The target is a DUF3168 domain-containing protein from Priestia, and the sequence used here may be just one domain of it.

Target sequence: MSIYSVVMSTLKPLGIPTFPITKRGNHETYITFFLYDDTAAFIADDKEQKTAYYVQVDVWTKDALVFTELYEKVRQTLIGAGFGRGRPSPDLYEEDTQIYHKGLRFYYVLKQ

The starting minibinder has 92 residues: MKRKGGLKMKLTINIELKSKEGLEAEDVEAIDKFAENVRKAVIEALKKAGFENISARVFIKLEAIPDPKKPKEPHERIGATIKFKFEFEEKD

Predicted starting complex, target first:
Amino acid sequence: MSIYSVVMSTLKPLGIPTFPITKRGNHETYITFFLYDDTAAFIADDKEQKTAYYVQVDVWTKDALVFTELYEKVRQTLIGAGFGRGRPSPDLYEEDTQIYHKGLRFYYVLKQ
Amino acid sequence: MKRKGGLKMKLTINIELKSKEGLEAEDVEAIDKFAENVRKAVIEALKKAGFENISARVFIKLEAIPDPKKPKEPHERIGATIKFKFEFEEKD
Repeated sequence: MSIYSVVMSTLKPLGIPTFPITKRGNHETYITFFLYDDTAAFIADDKEQKTAYYVQVDVWTKDALVFTELYEKVRQTLIGAGFGRGRPSPDLYEEDTQIYHKGLRFYYVLKQ
Repeated sequence: MKRKGGLKMKLTINIELKSKEGLEAEDVEAIDKFAENVRKAVIEALKKAGFENISARVFIKLEAIPDPKKPKEPHERIGATIKFKFEFEEKD
């Protein structure tokens, strides 16, 4: 099971459209995710038998009233599934599309 | 790592598979299944050739790639790169 499948299955119960890399279609509220550290996938050796993945999960919504609650729910869902908190991520607002955007960074260790 | 009767070498095979035309984003499960099938097939071939202590690592990376028919539009297709690293040893 890849890190992409782990993220998809973990977030599926939220019922929010979730896409690797870029969204597909037109959505007012959605989630995207990608691996933000290109070098981390091969850190584990035979003695460690683990691989750490560094994942950024982006929450997008046009609804300012639910924005904070939404990304906190996403954060808690991932933490509850065994994701660790990664580096701090910036808050963003896309002025030209008028959509709120929060990037959340995590790590996840897959055993091989 | 002690040897009897000769040199016991640790060997490595690296395989990279890259999607040619891109995939739909929701095909993550299909990519996982394909990667697992390749991993199993290579492990089985190595065992049949008399190797042991086989470890296999799989890394999958997805990235946005251009649509060749719409090169100036946002990248809506997903390219997949699957990398395998097999480490193994000669049988005693």

The site takes in the target's N-terminus and first helix (Met1, Ser2, Tyr4, Ser5), the stretch from Pro20 to Arg24, and a patch including Asp38, Phe42 and Tyr53. The binder meets it mainly with its first helix and second strand. Nothing here is measured in a lab: every structure and outcome is computed by prediction. Each step makes substitutions in the baseline, the best design so far.

The first step is D32Y/A56S/I60F. Binder Asp32 hydrogen-bonds to target Ser2 and Ser5, Ile60 grazes Ser2 and Tyr4, and Ala56 has no steady contact. The predicted interaction suffers badly, and no reliable pose emerges. Losing the carboxylate that accepts the serines' hydrogen bonds is a plausible cause, though not an isolated one.

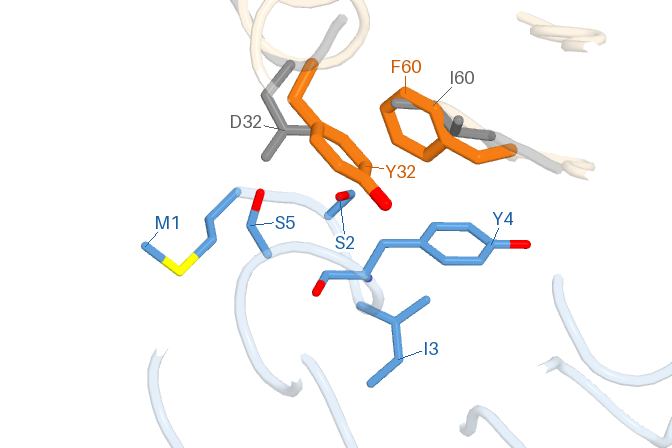
D32Y and I60F laid onto the baseline pose near target Ser2, Tyr4 and Ser5, with old side chains gray, new ones orange and target residues blue. Throughout, dashed lines are the polar contacts of just the one model drawn; a bond that most other predictions lack is treated as absent in the text.

In V28P/D32L/A64F, Asp32 changes along with Val28, which rests on target Tyr4 and Ser5, and Ala64, which brushes Ile21. Modelled engagement wanes sharply, leaving the binder's position uncertain. Leucine cannot replace the aspartate's hydrogen bonds, and proline may also distort the helix.

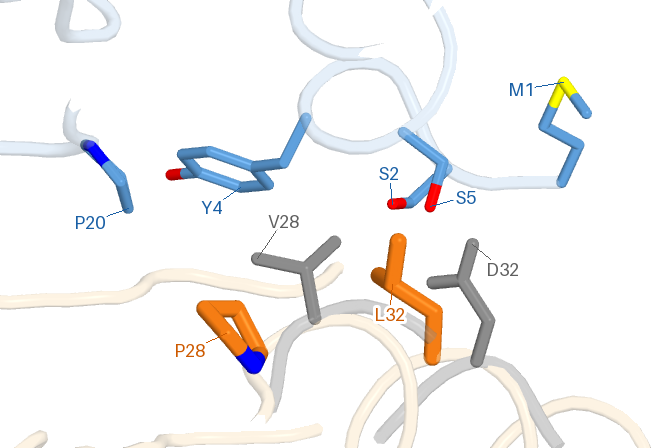
D32L and V28P laid onto the baseline pose by target Ser2, Tyr4, Ser5 and Pro20.

Next comes D32A/R57K/L62Y. Besides Asp32, it replaces Arg57, lightly touching the target around Gln49 and Gln112, and Leu62, nestled against Tyr4, Pro20 and Ile21 with a backbone hydrogen bond to Tyr4. This is likely a far poorer binder than the baseline. It cannot be placed with confidence; tyrosine may be too bulky there, but the other substitutions could equally be responsible.

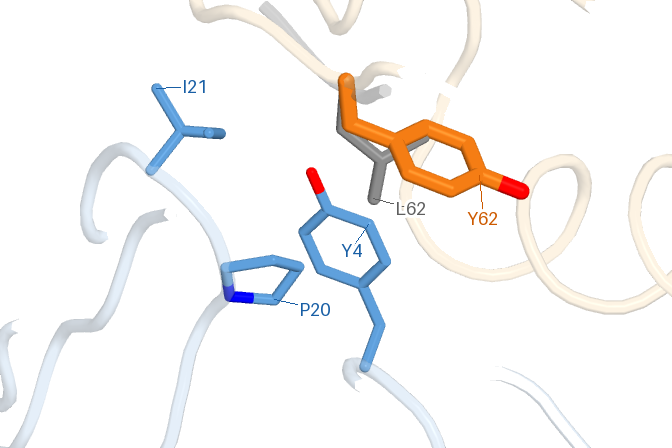
L62Y laid onto the baseline pose among target Tyr4, Pro20 and Ile21.

D32Y/V58T/F59M alters Asp32, Val58, at the fringe of target Tyr53 and Gln112, and Phe59, which lies against Ala41, Phe42 and Tyr53. With these present, the binder's hold is expected to loosen greatly, and no dependable complex results. Every step so far removes Asp32, making its loss the common suspect.

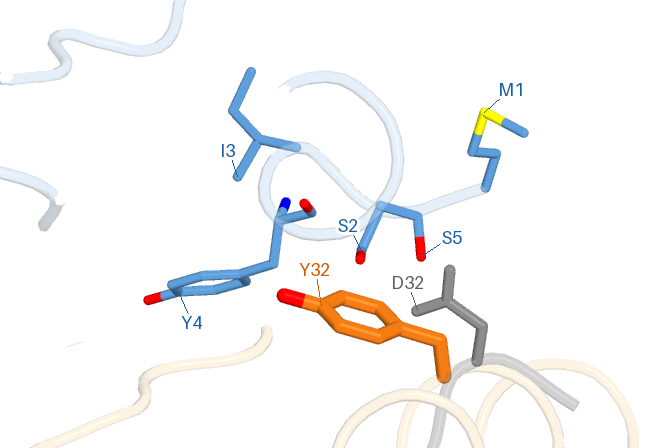
D32Y laid onto the baseline pose beside target Met1 to Ser5.

E24I alone replaces a binder loop glutamate that forms a salt bridge with target Arg24. The variant is predicted to be neither stronger nor weaker, and the baseline stays. Ile24 only skims the arginine, while binder Phe59 picks up Ala40 and His75 makes a backbone hydrogen bond to Thr22. The bridge seems dispensable, or these contacts compensate.

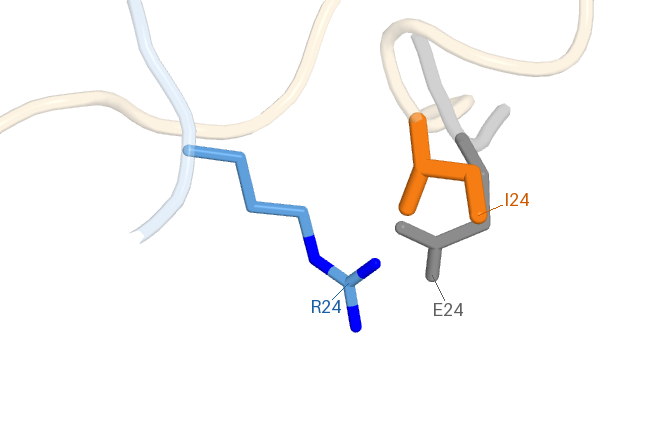
E24I beside target Arg24.

E24W puts a large aromatic in place of the same salt-bridging glutamate. The computed interaction is essentially unaffected, so the starting design remains the baseline. Trp24 lies against Arg24, and binder His75 and Glu76 gain contacts along target Thr22 to Gly25. The position appears tolerant of both size and lost charge.

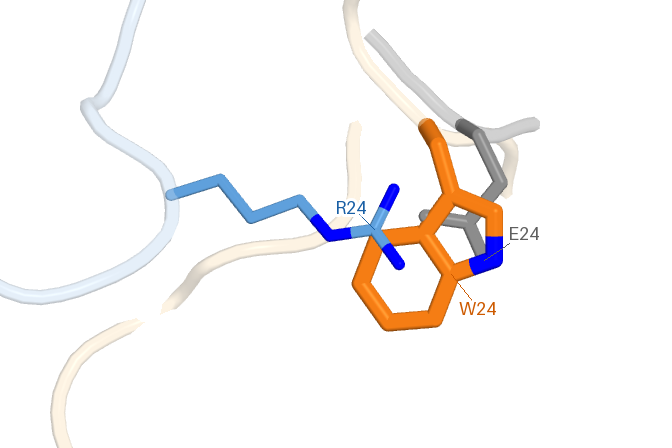
E24W beside target Arg24.

E24Q/A25N/L62A changes that glutamate, Ala25, which sits on target Pro20, and Leu62, against Tyr4, Pro20 and Ile21. Predicted engagement falls steeply, with no trustworthy pose. Since position 24 tolerates other residues, suspicion falls on the polar asparagine or on alanine leaving the hydrophobic patch uncovered.

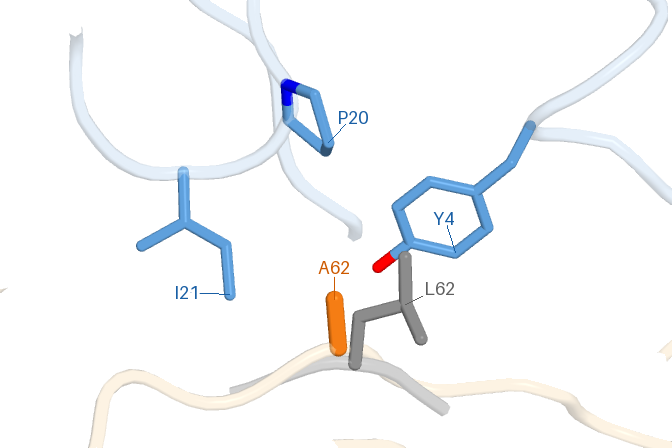
L62A with target Tyr4, Pro20 and Ile21.

K61H replaces a lysine on the binder's second strand that pairs with target Asp38. This is likely a far better binder, and it becomes the baseline. His61 only grazes Tyr4 and Leu35, but the pose shifts: binder Glu21 forms a salt bridge with Arg24 and Leu23 settles on Pro20, while contacts with target Met1 and Tyr53, and that of Leu62 with Ile21, are lost. The gain probably comes from this reseating, which the long, charged lysine may have hindered.

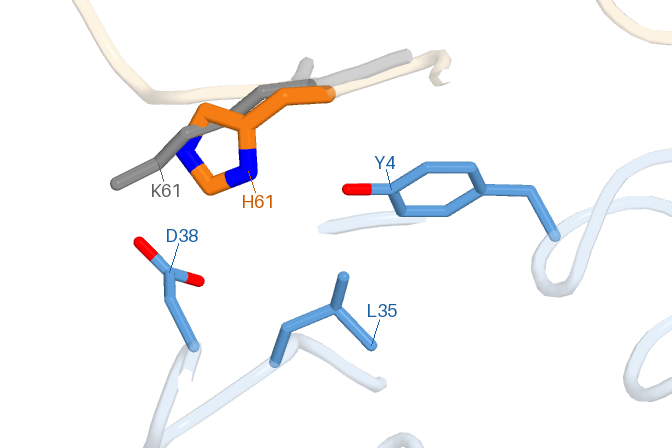
K61H with target Tyr4, Leu35 and Asp38.

On this baseline, E24P/A25G/I60F changes Glu24, paired with target Arg24, Ala25, just reaching Met8, and Ile60, now resting on Ser2 and Tyr4. The hold is expected to slacken drastically, and the model finds no convincing placement. Proline and glycine could unsettle the start of the helix, or phenylalanine could crowd Tyr4.

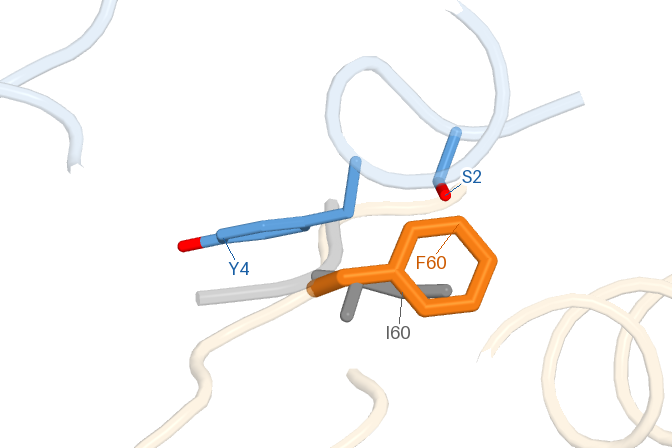
I60F next to target Ser2 and Tyr4.

R57K swaps one basic residue for another where Arg57 leans on target Gln112. The variant is predicted to be much the weaker binder, without a well-defined pose. The contacts do not explain so large an effect from so conservative a substitution.

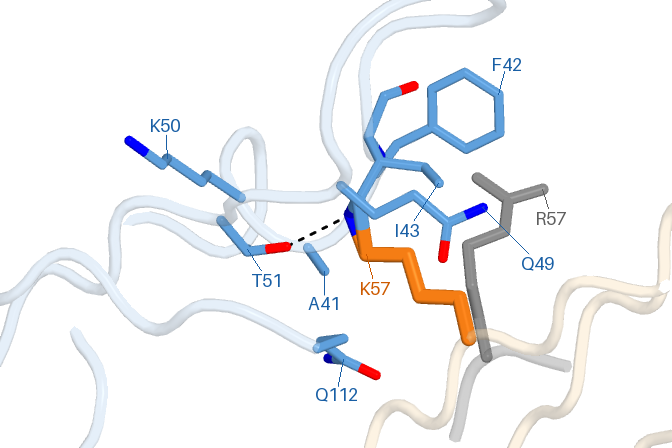
R57K near target Phe42, Gln49, Thr51 and Gln112.

E24Y/D32A/V58L involves Glu24 at target Arg24, Asp32 at Ser2 and Ser5, and Val58, whose backbone hydrogen-bonds to Gln112. The modelled interaction suffers severely, and the binder's placement is unresolved. Loss of the serine hydrogen bonds is again a likely contributor.

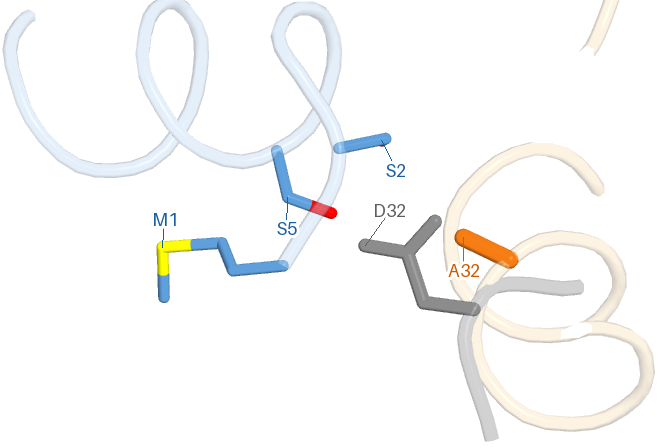
D32A laid onto the baseline pose by target Met1, Ser2 and Ser5.

R57K/L62M/R77A changes Arg57 on target Gln112, Leu62 on Tyr4 and Pro20, and Arg77, a loop residue with no steady partner. Predicted engagement intensifies, and all three are carried forward. Lys57 hydrogen-bonds to Gln49, Met62 keeps the leucine's contacts and also reaches Ile21, and Ala77 lies against Thr22 with a backbone hydrogen bond. Binder His61 now packs against Leu35 and His75 meets Thr22 and Trp60, though Ile78 leaves Ile21. Flexible methionine may fit the patch better, and alanine may let the loop approach. No one substitution can be credited, but since R57K alone fares badly, context evidently matters.

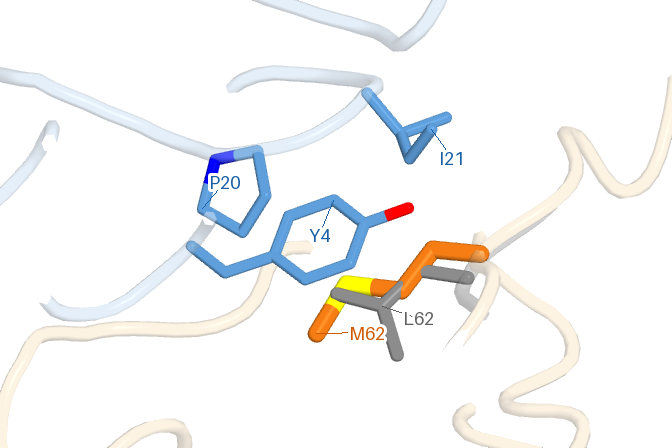
L62M among target Tyr4, Pro20 and Ile21.

D32L/M62L/A80Y replaces Asp32 at the target serines, returns Met62 on the Tyr4 patch to leucine, and enlarges Ala80, which touches Ile21. This is likely a far poorer binder, and no pose is credible. Leucine at 62 supported a complex before, so the missing aspartate or a tyrosine crowding Ile21 seems more to blame.

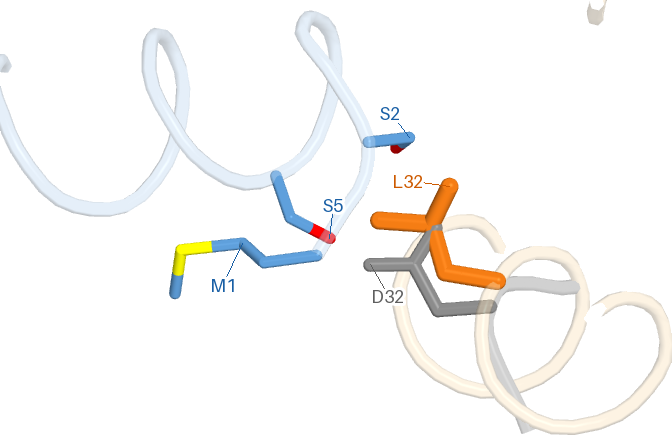
D32L laid onto the baseline pose by target Met1, Ser2 and Ser5.

A77L enlarges the alanine lying against target Thr22. With leucine there, the predicted hold loosens greatly and the complex cannot be modelled confidently. Arginine at this position made no steady contact, so the loop's close approach to Thr22 probably needs a small side chain.

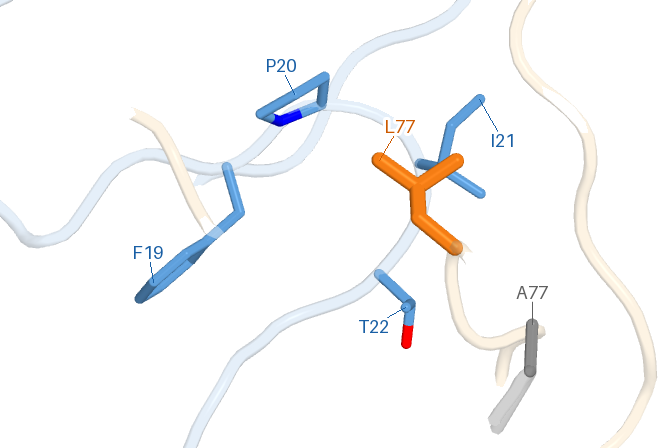
A77L laid onto the baseline pose along target Phe19 to Thr22.

D27L replaces a binder helix aspartate that, in the baseline, forms a salt bridge with target Arg24. The variant is predicted to be the weaker binder. Leu27 finds no steady partner, and backbone hydrogen bonds from binder Gly22 to Arg24 and His75 to Thr22 disappear. The charge pair probably helps hold this target loop against the binder.

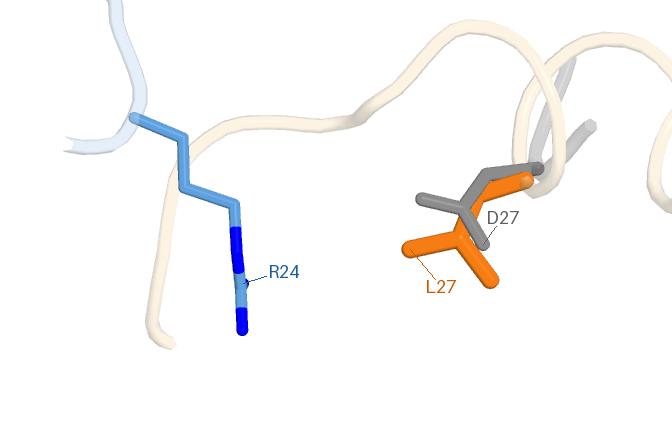
D27L beside target Arg24.

E21Q/E24M/A64G changes two binder glutamates, both paired with target Arg24, and Ala64, at the edge of Ile21. The computed interaction suffers heavily, with no secure pose. Removing both charges at once may cost too much, although glycine could also weaken the strand.

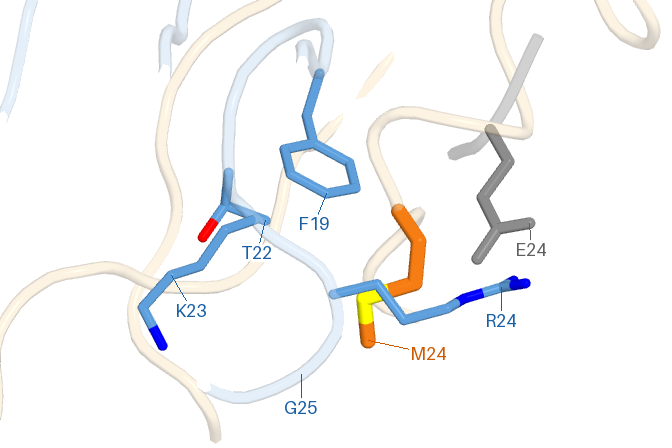
E24M laid onto the baseline pose near target Phe19 and Thr22 to Gly25.

E24I/D67N/E73Y changes Glu24 at target Arg24 and two loop residues without steady target contacts. Modelled engagement strengthens, and this becomes the baseline. Ile24 packs against Phe19 as well as Arg24, while Asn67 and Tyr73 stay clear of the target. With Glu21 and Asp27 supplying charge, a hydrophobic residue may serve better at 24. Still, E24I was neutral in the starting design, and indirect effects of the other two cannot be excluded.

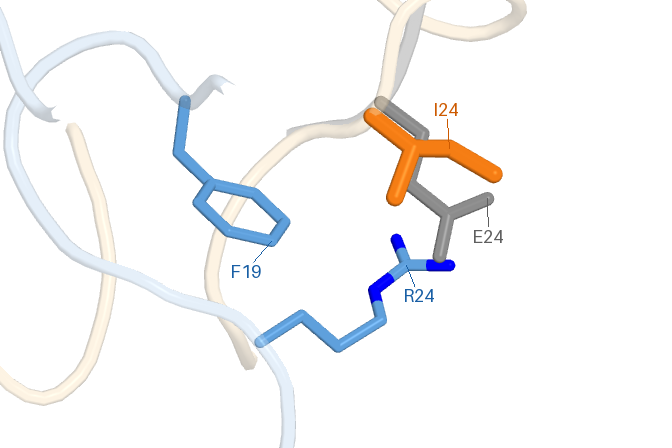
E24I with target Phe19 and Arg24.

L23K/K57R/E76M alters Leu23 on target Pro20, Lys57 at Gln49 and Gln112, and Glu76, just brushing Thr22. This is likely a far poorer binder. The pose shifts: Lys23 has no steady contact, Arg57 keeps Gln112 but lacks the bond to Gln49, and Met76 merely grazes Ile21. Binder Glu21 loses Arg24 and Ile24 loses Phe19, which new contacts, including a Glu26 salt bridge to Arg24, do not offset. Putting a charge where leucine covered Pro20 plausibly dislodges the loop.

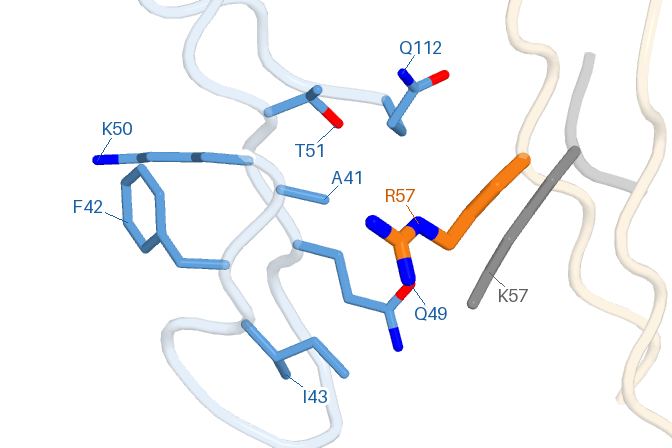
K57R near target Phe42, Gln49, Thr51 and Gln112.

The best design overall carries E24I/R57K/K61H/L62M/D67N/E73Y/R77A. It is predicted to bind far better than the start, with a confidently modelled interface.

Final sequence: MKRKGGLKMKLTINIELKSKEGLIAEDVEAIDKFAENVRKAVIEALKKAGFENISAKVFIHMEAIPNPKKPKYPHEAIGATIKFKFEFEEKD

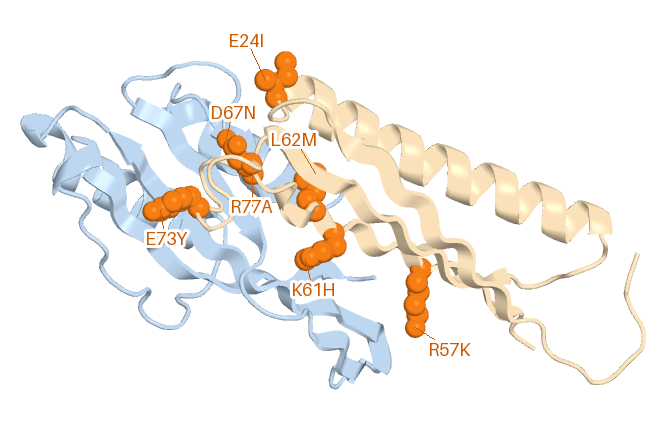
The final complex, target pale blue and binder pale orange, with side chains that differ from the start as orange spheres.

The predictions favor a binder that covers target Phe19, Pro20, Ile21 and Tyr4 with moderately sized hydrophobic side chains: Leu23, Ile24, Val28, Ile60 and Met62, with Ala80 alongside. Polar anchors flank this patch. Binder Asp32 engages Ser2 and Ser5, and every variant lacking it fares badly, though always with other substitutions. Target Arg24 is best met by acidic residues at binder positions 21 and 27. The models prefer histidine to lysine at 61, near Leu35, and a small residue at 77, where the binder's loop hydrogen-bonds to Thr22. Lys57 reaches Gln49, but is favored only in combination.

The clearest things to avoid are enlarging Ala77 and removing the charge of Asp27. On the less direct evidence of combined substitutions, the predictions also disfavor charge at 23, aromatics at 60, 62 or 80, alanine at 62, and proline or glycine in the first helix.